The target, a carboxypeptidase regulatory-like domain-containing protein from Pseudomonadota: MSHACRLLPRGFFAALALAASAHASAVGPDAAAPEVRFQHEIAYVSGGVGSDERDAMRAMARRFNVRLNVVSASTGEALSDVDVSVADDRGKLRLRVRTEGPLLYMRLPRGHYQITVAYRGAMQTVNVSAGAQPVDAVVRLRTEPGPDEWLLCQRGCPRAGARPTAR

The starting binder, a 121-residue nanobody numbered sequentially along its chain: EVQLLESGGGEVQPGGSLRLSCAASGFIFRDRSMHWYRQAPGKQREWVSTITSDGITFYASSVKGRFTISRDNAKNTLYLQMSSLRAEDTAVYYCAKMRDSDDIDLQTYYWGQGTLVTVKP

The site combined target strands and loops with a helical residue, Arg63. Binder His35, Trp47, Thr50 and Phe58 gathered around target Phe38, while the CDR3 loop lay against target Gln39, His40, Leu93 and Leu95. Salt bridges joined binder Arg32, Asp54 and Asp105 to target Glu41, Arg107 and Arg96, respectively. All structures and effects described here were computed predictions, not measurements.

The first round combined D54W, I104Y and Q107N, and the variant was predicted to bind far more weakly than the starting design. The original residues had supplied a salt bridge to target Arg107, packing around target Leu93 and Leu95, and a hydrogen bond to the backbone of target Phe38. The variant could not be placed reliably, so its contacts offered no explanation.

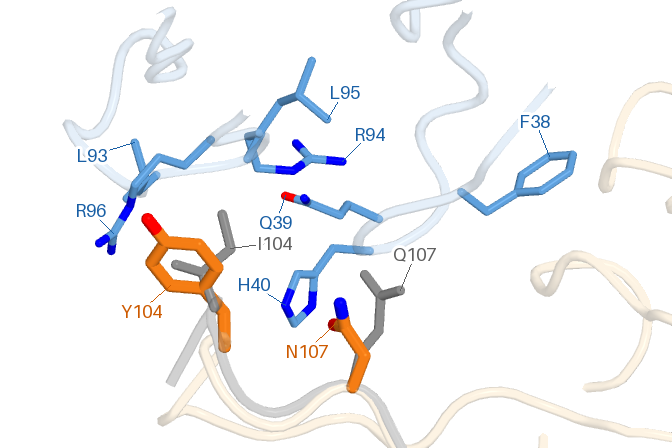
I104Y and Q107N laid onto the earlier pose near target Phe38, His40 and Leu95, with old side chains gray, new ones orange and target residues blue. Dashes in these pictures mark polar contacts in a single prediction; the text goes by what most predictions agree on, which may be fewer bonds.

For this binder, T57E was about neutral in the prediction. Thr57 in CDR2 had only grazed target Arg63. In a shifted pose, the glutamate made a backbone hydrogen bond to that arginine, but the opposite charges formed no salt bridge. The mutation was not kept.

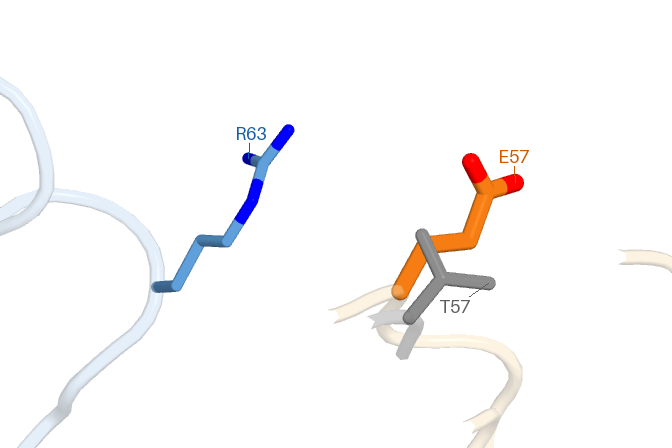
T57E beside target Arg63.

Introducing D54E, I56F and D105L lowered predicted binding. Although the pose shifted, binder Glu54 still paired with target Arg107, and Phe56 still rested against it. Binder Leu105 replaced a salt bridge to target Arg96 with simple packing, a plausible cost that this combination could not isolate.

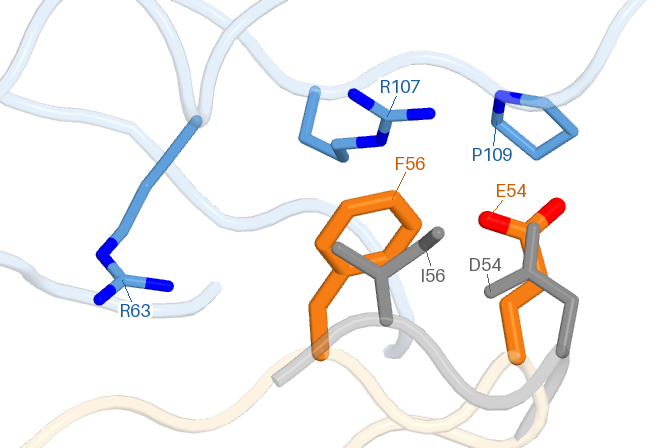
I56F and D54E near target Arg63, Arg107 and Pro109.

With S33K present, the binder's modelled hold loosened greatly. Ser33 in CDR1 had hydrogen-bonded to target Glu41 through both backbone and side chain. Lysine might seem a natural partner for that acid, but no dependable pose emerged. Perhaps its long, charged side chain could not be accommodated so near target Phe38.

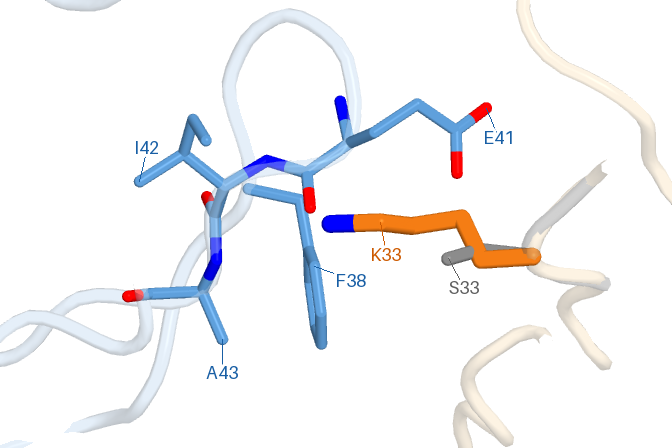
S33K laid onto the earlier pose near target Phe38 and Glu41.

The variant carrying S33A, M98L and S101T was computed to bind more weakly than the current lead, still the starting design. Binder Ala33 kept the backbone bond to target Glu41 but traded the side-chain bond for packing. Binder Leu98 and Thr101 turned marginal contacts with target His40 into packing and a backbone hydrogen bond, respectively, with no net benefit.

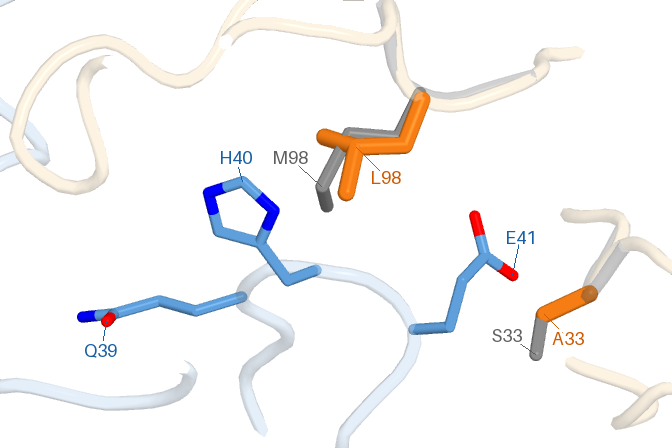
M98L and S33A near target His40 and Glu41, with the old binder laid onto the new pose.

F58W hindered predicted binding. Like the phenylalanine, the tryptophan touched target Val36, Phe38, Ala43, Arg63 and Phe64, but the pose moved. Binder Ile104 lost its backbone bond to target His40, while binder Met98 and Ser101 gained contacts. This largely hydrophobic patch apparently suited the smaller ring better.

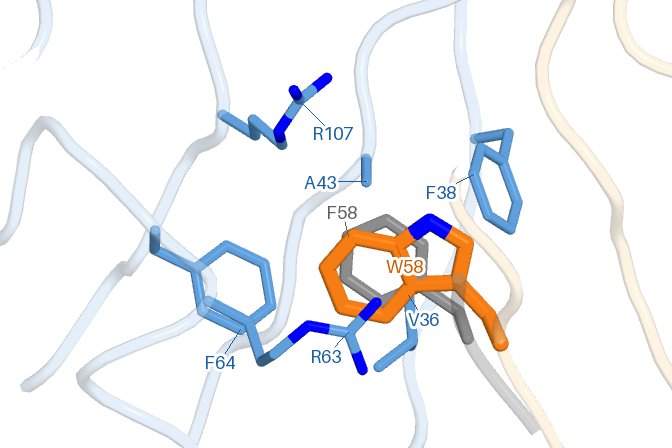
F58W among target Val36, Phe38, Ala43, Arg63 and Phe64.

Introducing I56N reduced the computed affinity. The asparagine lay against target Arg107, as the isoleucine had, and added a hydrogen bond to target Arg63. A polar group must shed water to enter an interface, and the new bond may not have repaid that cost.

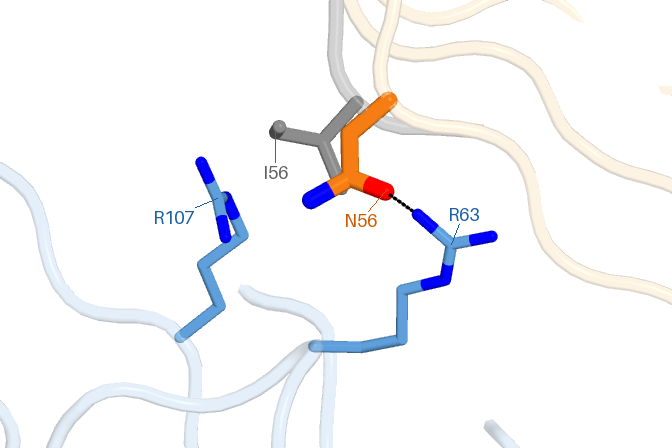
I56N with target Arg63 and Arg107.

Once I104V was in place, the predicted grip slackened. Valine preserved the contacts with target His40 and Leu93 but no longer reached Leu95 or Arg96. The extra carbon of isoleucine seemed to help CDR3 span this surface.

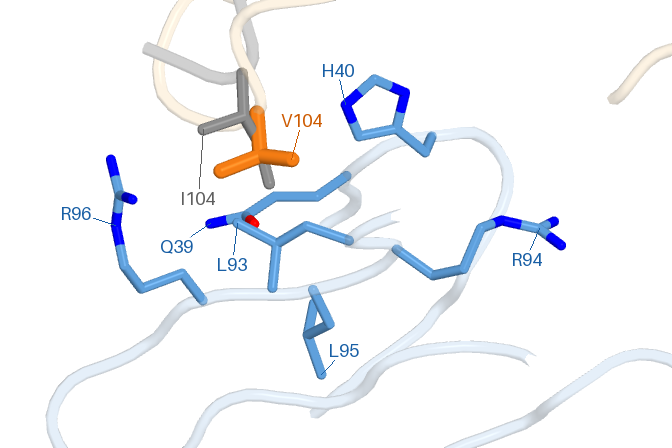
I104V near target His40, Leu93, Leu95 and Arg96, with the old binder laid onto the new pose.

Against the current lead, a variant with I56F, S101T and I104V was predicted to bind less tightly. It adopted a different pose, in which binder Phe56 reached target Arg63 as well as Arg107. The backbone bond to target His40 passed from binder position 104 to Thr101, and Val104 touched target Arg94 instead of Arg96. The valine, unfavorable alone, may have contributed again.

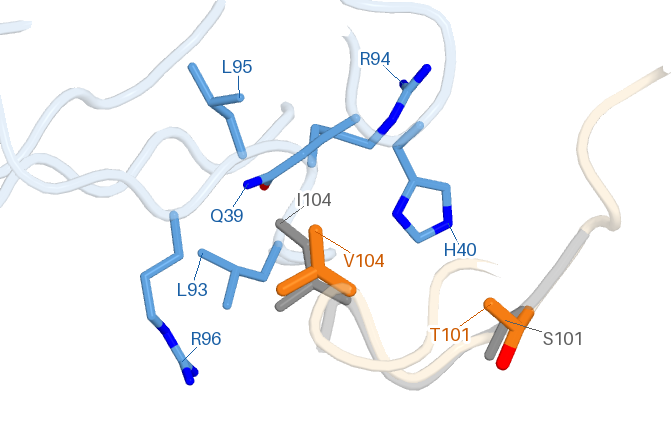
I104V and S101T near target His40 and Arg94, with the old binder laid onto the new pose.

M98I helped predicted binding, and this variant became the current lead. Met98 in CDR3 had merely brushed target His40 and Glu41, whereas isoleucine settled against His40. As the pose shifted, binder Ile104 moved its packing from target His40 to Gln39. The branched, less flexible side chain probably gave the histidine a firmer surface.

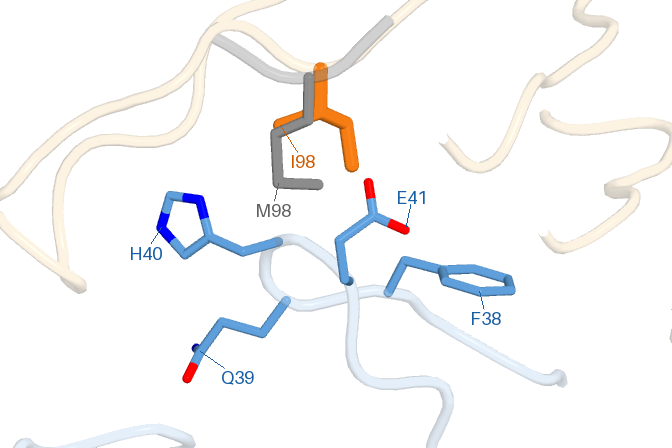
M98I beside target Gln39, His40 and Glu41.

Introducing L106V left modelled binding essentially intact. Both side chains made only glancing contact with target His40, so there was apparently little to gain or lose. The current lead retained its leucine.

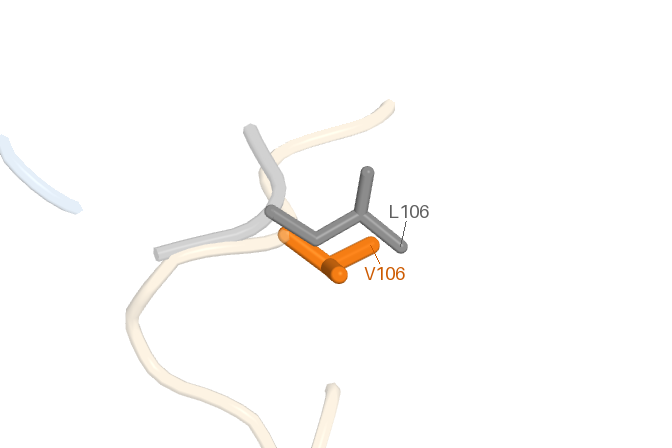
L106V, with no target residue close enough to be drawn.

With S33A, D54E and I98L together, the expected hold loosened sharply. Binder Ala33 lost the side-chain bond to target Glu41, Glu54 lost the salt bridge to target Arg107, and Leu98 scarcely reached target His40. Other CDR3 contacts rearranged around that histidine. Because several attachments gave way at once, no single mutation could be blamed.

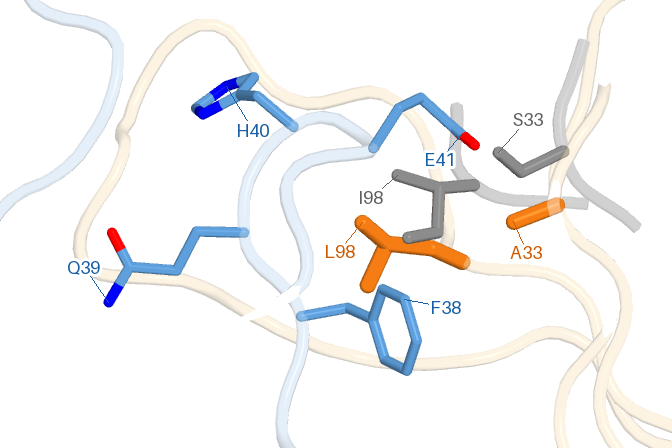
I98L and S33A near target Phe38, His40 and Glu41.

The I104S variant was predicted to bind far more weakly than the current lead. Isoleucine had covered target Gln39, Leu93, Arg94 and Leu95 and made a backbone bond to His40, whereas serine only skimmed His40. The pose shifted, and binder Trp47 and Ile98 lost packing too, suggesting that Ile104 acted as a hydrophobic anchor for the wider interface.

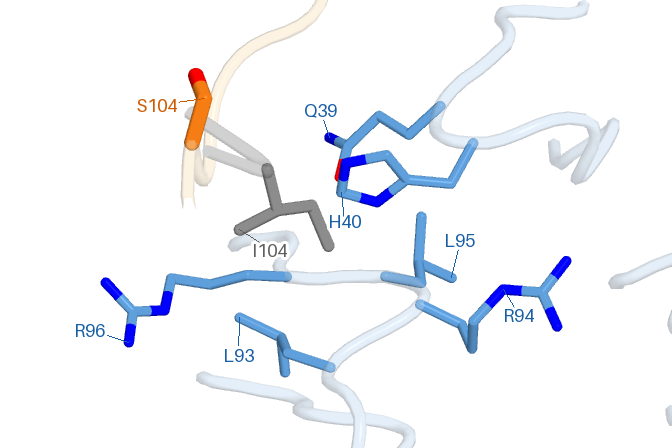
I104S near target His40, Leu93, Arg94 and Leu95.

In the next round, S33A, T57P and I104V jointly hindered computed binding. In a shifted pose, binder Ala33 kept only its backbone bond to target Glu41, and Pro57 lacked the backbone bond that Thr57 made to target Arg63 in the current lead. Binder Val104 packed against target His40 in place of Gln39. Their separate effects remained unresolved.

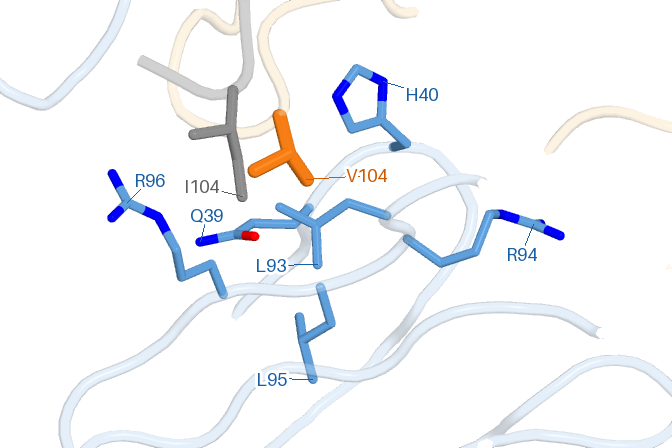
I104V near target Gln39, His40 and Leu95, with the old binder laid onto the new pose.

Introducing S33L raised predicted binding, and the mutation was carried forward. Leucine gave up the side-chain hydrogen bond to target Glu41, kept the backbone bond, and packed against both Glu41 and Phe38. The pose adjusted, bringing binder Ile56 onto target Arg63 and taking binder Trp47 off target Val36. Leucine plausibly supplied nonpolar reach that alanine lacked, without the charge of lysine.

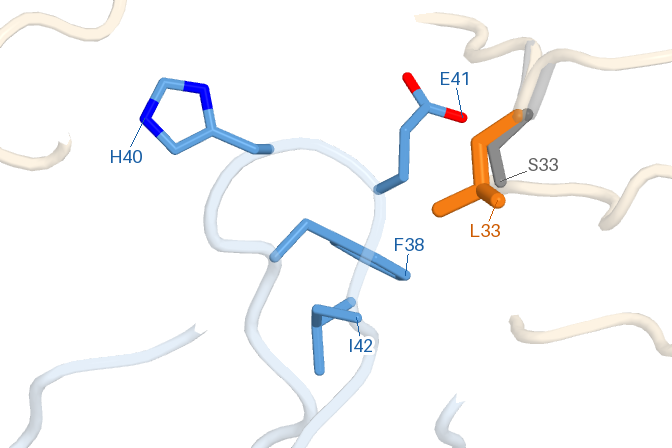
S33L beside target Phe38 and Glu41, with the old binder laid onto the new pose.

With T52E, R99E and L106V added, the modelled hold tightened, and all three entered the current lead. Binder Glu52 turned a faint contact with target Arg107 into a salt bridge alongside that of Asp54. Binder Arg99 and Leu106 had both grazed target His40; now Glu99 had no lasting partner, while Val106 made a backbone bond to the histidine. Binder Ile98 also gained packing against target Glu41, and binder Ile56 left target Arg63. The new charge pair was an attractive explanation, especially as L106V had been neutral earlier, but it was never tested alone.

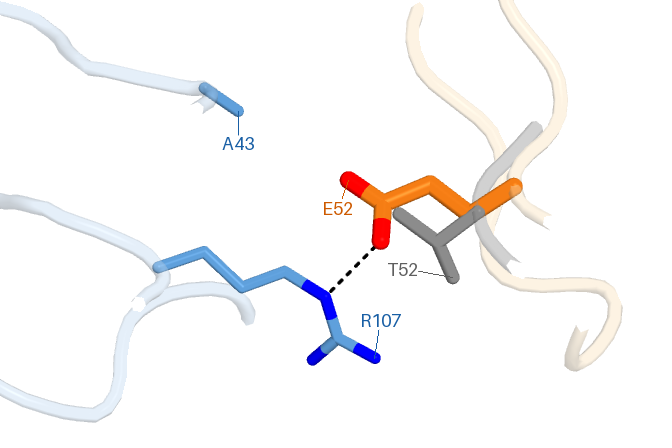
T52E near target Ala43 and Arg107.

Compared with the current lead, the T50R variant was predicted to bind much more weakly. Arginine preserved the threonine's contact with target Phe38 and added a hydrogen bond to the backbone of target Glu41. However, binder Arg32 lost its salt bridge to that glutamate, and binder Leu33 lost both its backbone bond there and its packing against target Phe38. The long side chain seemed to crowd out its neighbors.

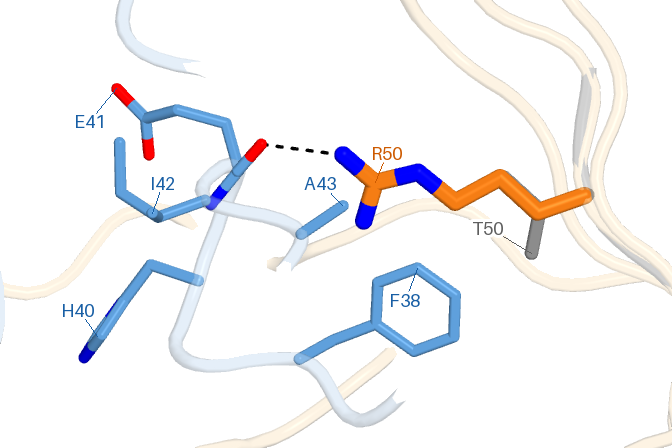
T50R near target Phe38 and Glu41, with the old binder laid onto the new pose.

The best design carried S33L, T52E, M98I, R99E and L106V. Its interface was modelled with confidence, and it was predicted to bind far better than the starting nanobody.

Its sequence: EVQLLESGGGEVQPGGSLRLSCAASGFIFRDRLMHWYRQAPGKQREWVSTIESDGITFYASSVKGRFTISRDNAKNTLYLQMSSLRAEDTAVYYCAKIEDSDDIDVQTYYWGQGTLVTVKP

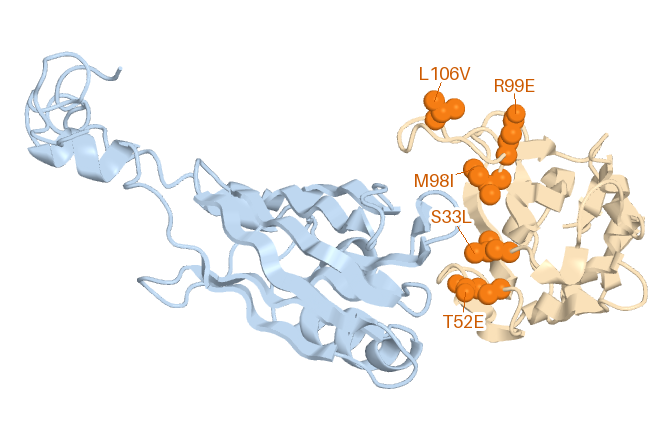
The whole final complex, with the target pale blue, the binder pale orange and side chains that differ from the start as orange spheres.

Overall, the predictions favored closely fitted nonpolar side chains on the binder: leucine at 33 and phenylalanine at 58 around target Phe38, isoleucine at 98 against target His40, isoleucine at 104 across target Leu93 to Arg96, and isoleucine at 56 against target Arg107. The favored design supported these with backbone hydrogen bonds around target His40 and Glu41 and with complementary charges, pairing binder Arg32 with target Glu41, binder Glu52 and Asp54 with target Arg107, and binder Asp105 with target Arg96. The predictions argued against long, positively charged side chains at binder positions 33 and 50, a larger ring at 58, a polar amide at 56, and a shorter or polar side chain at 104.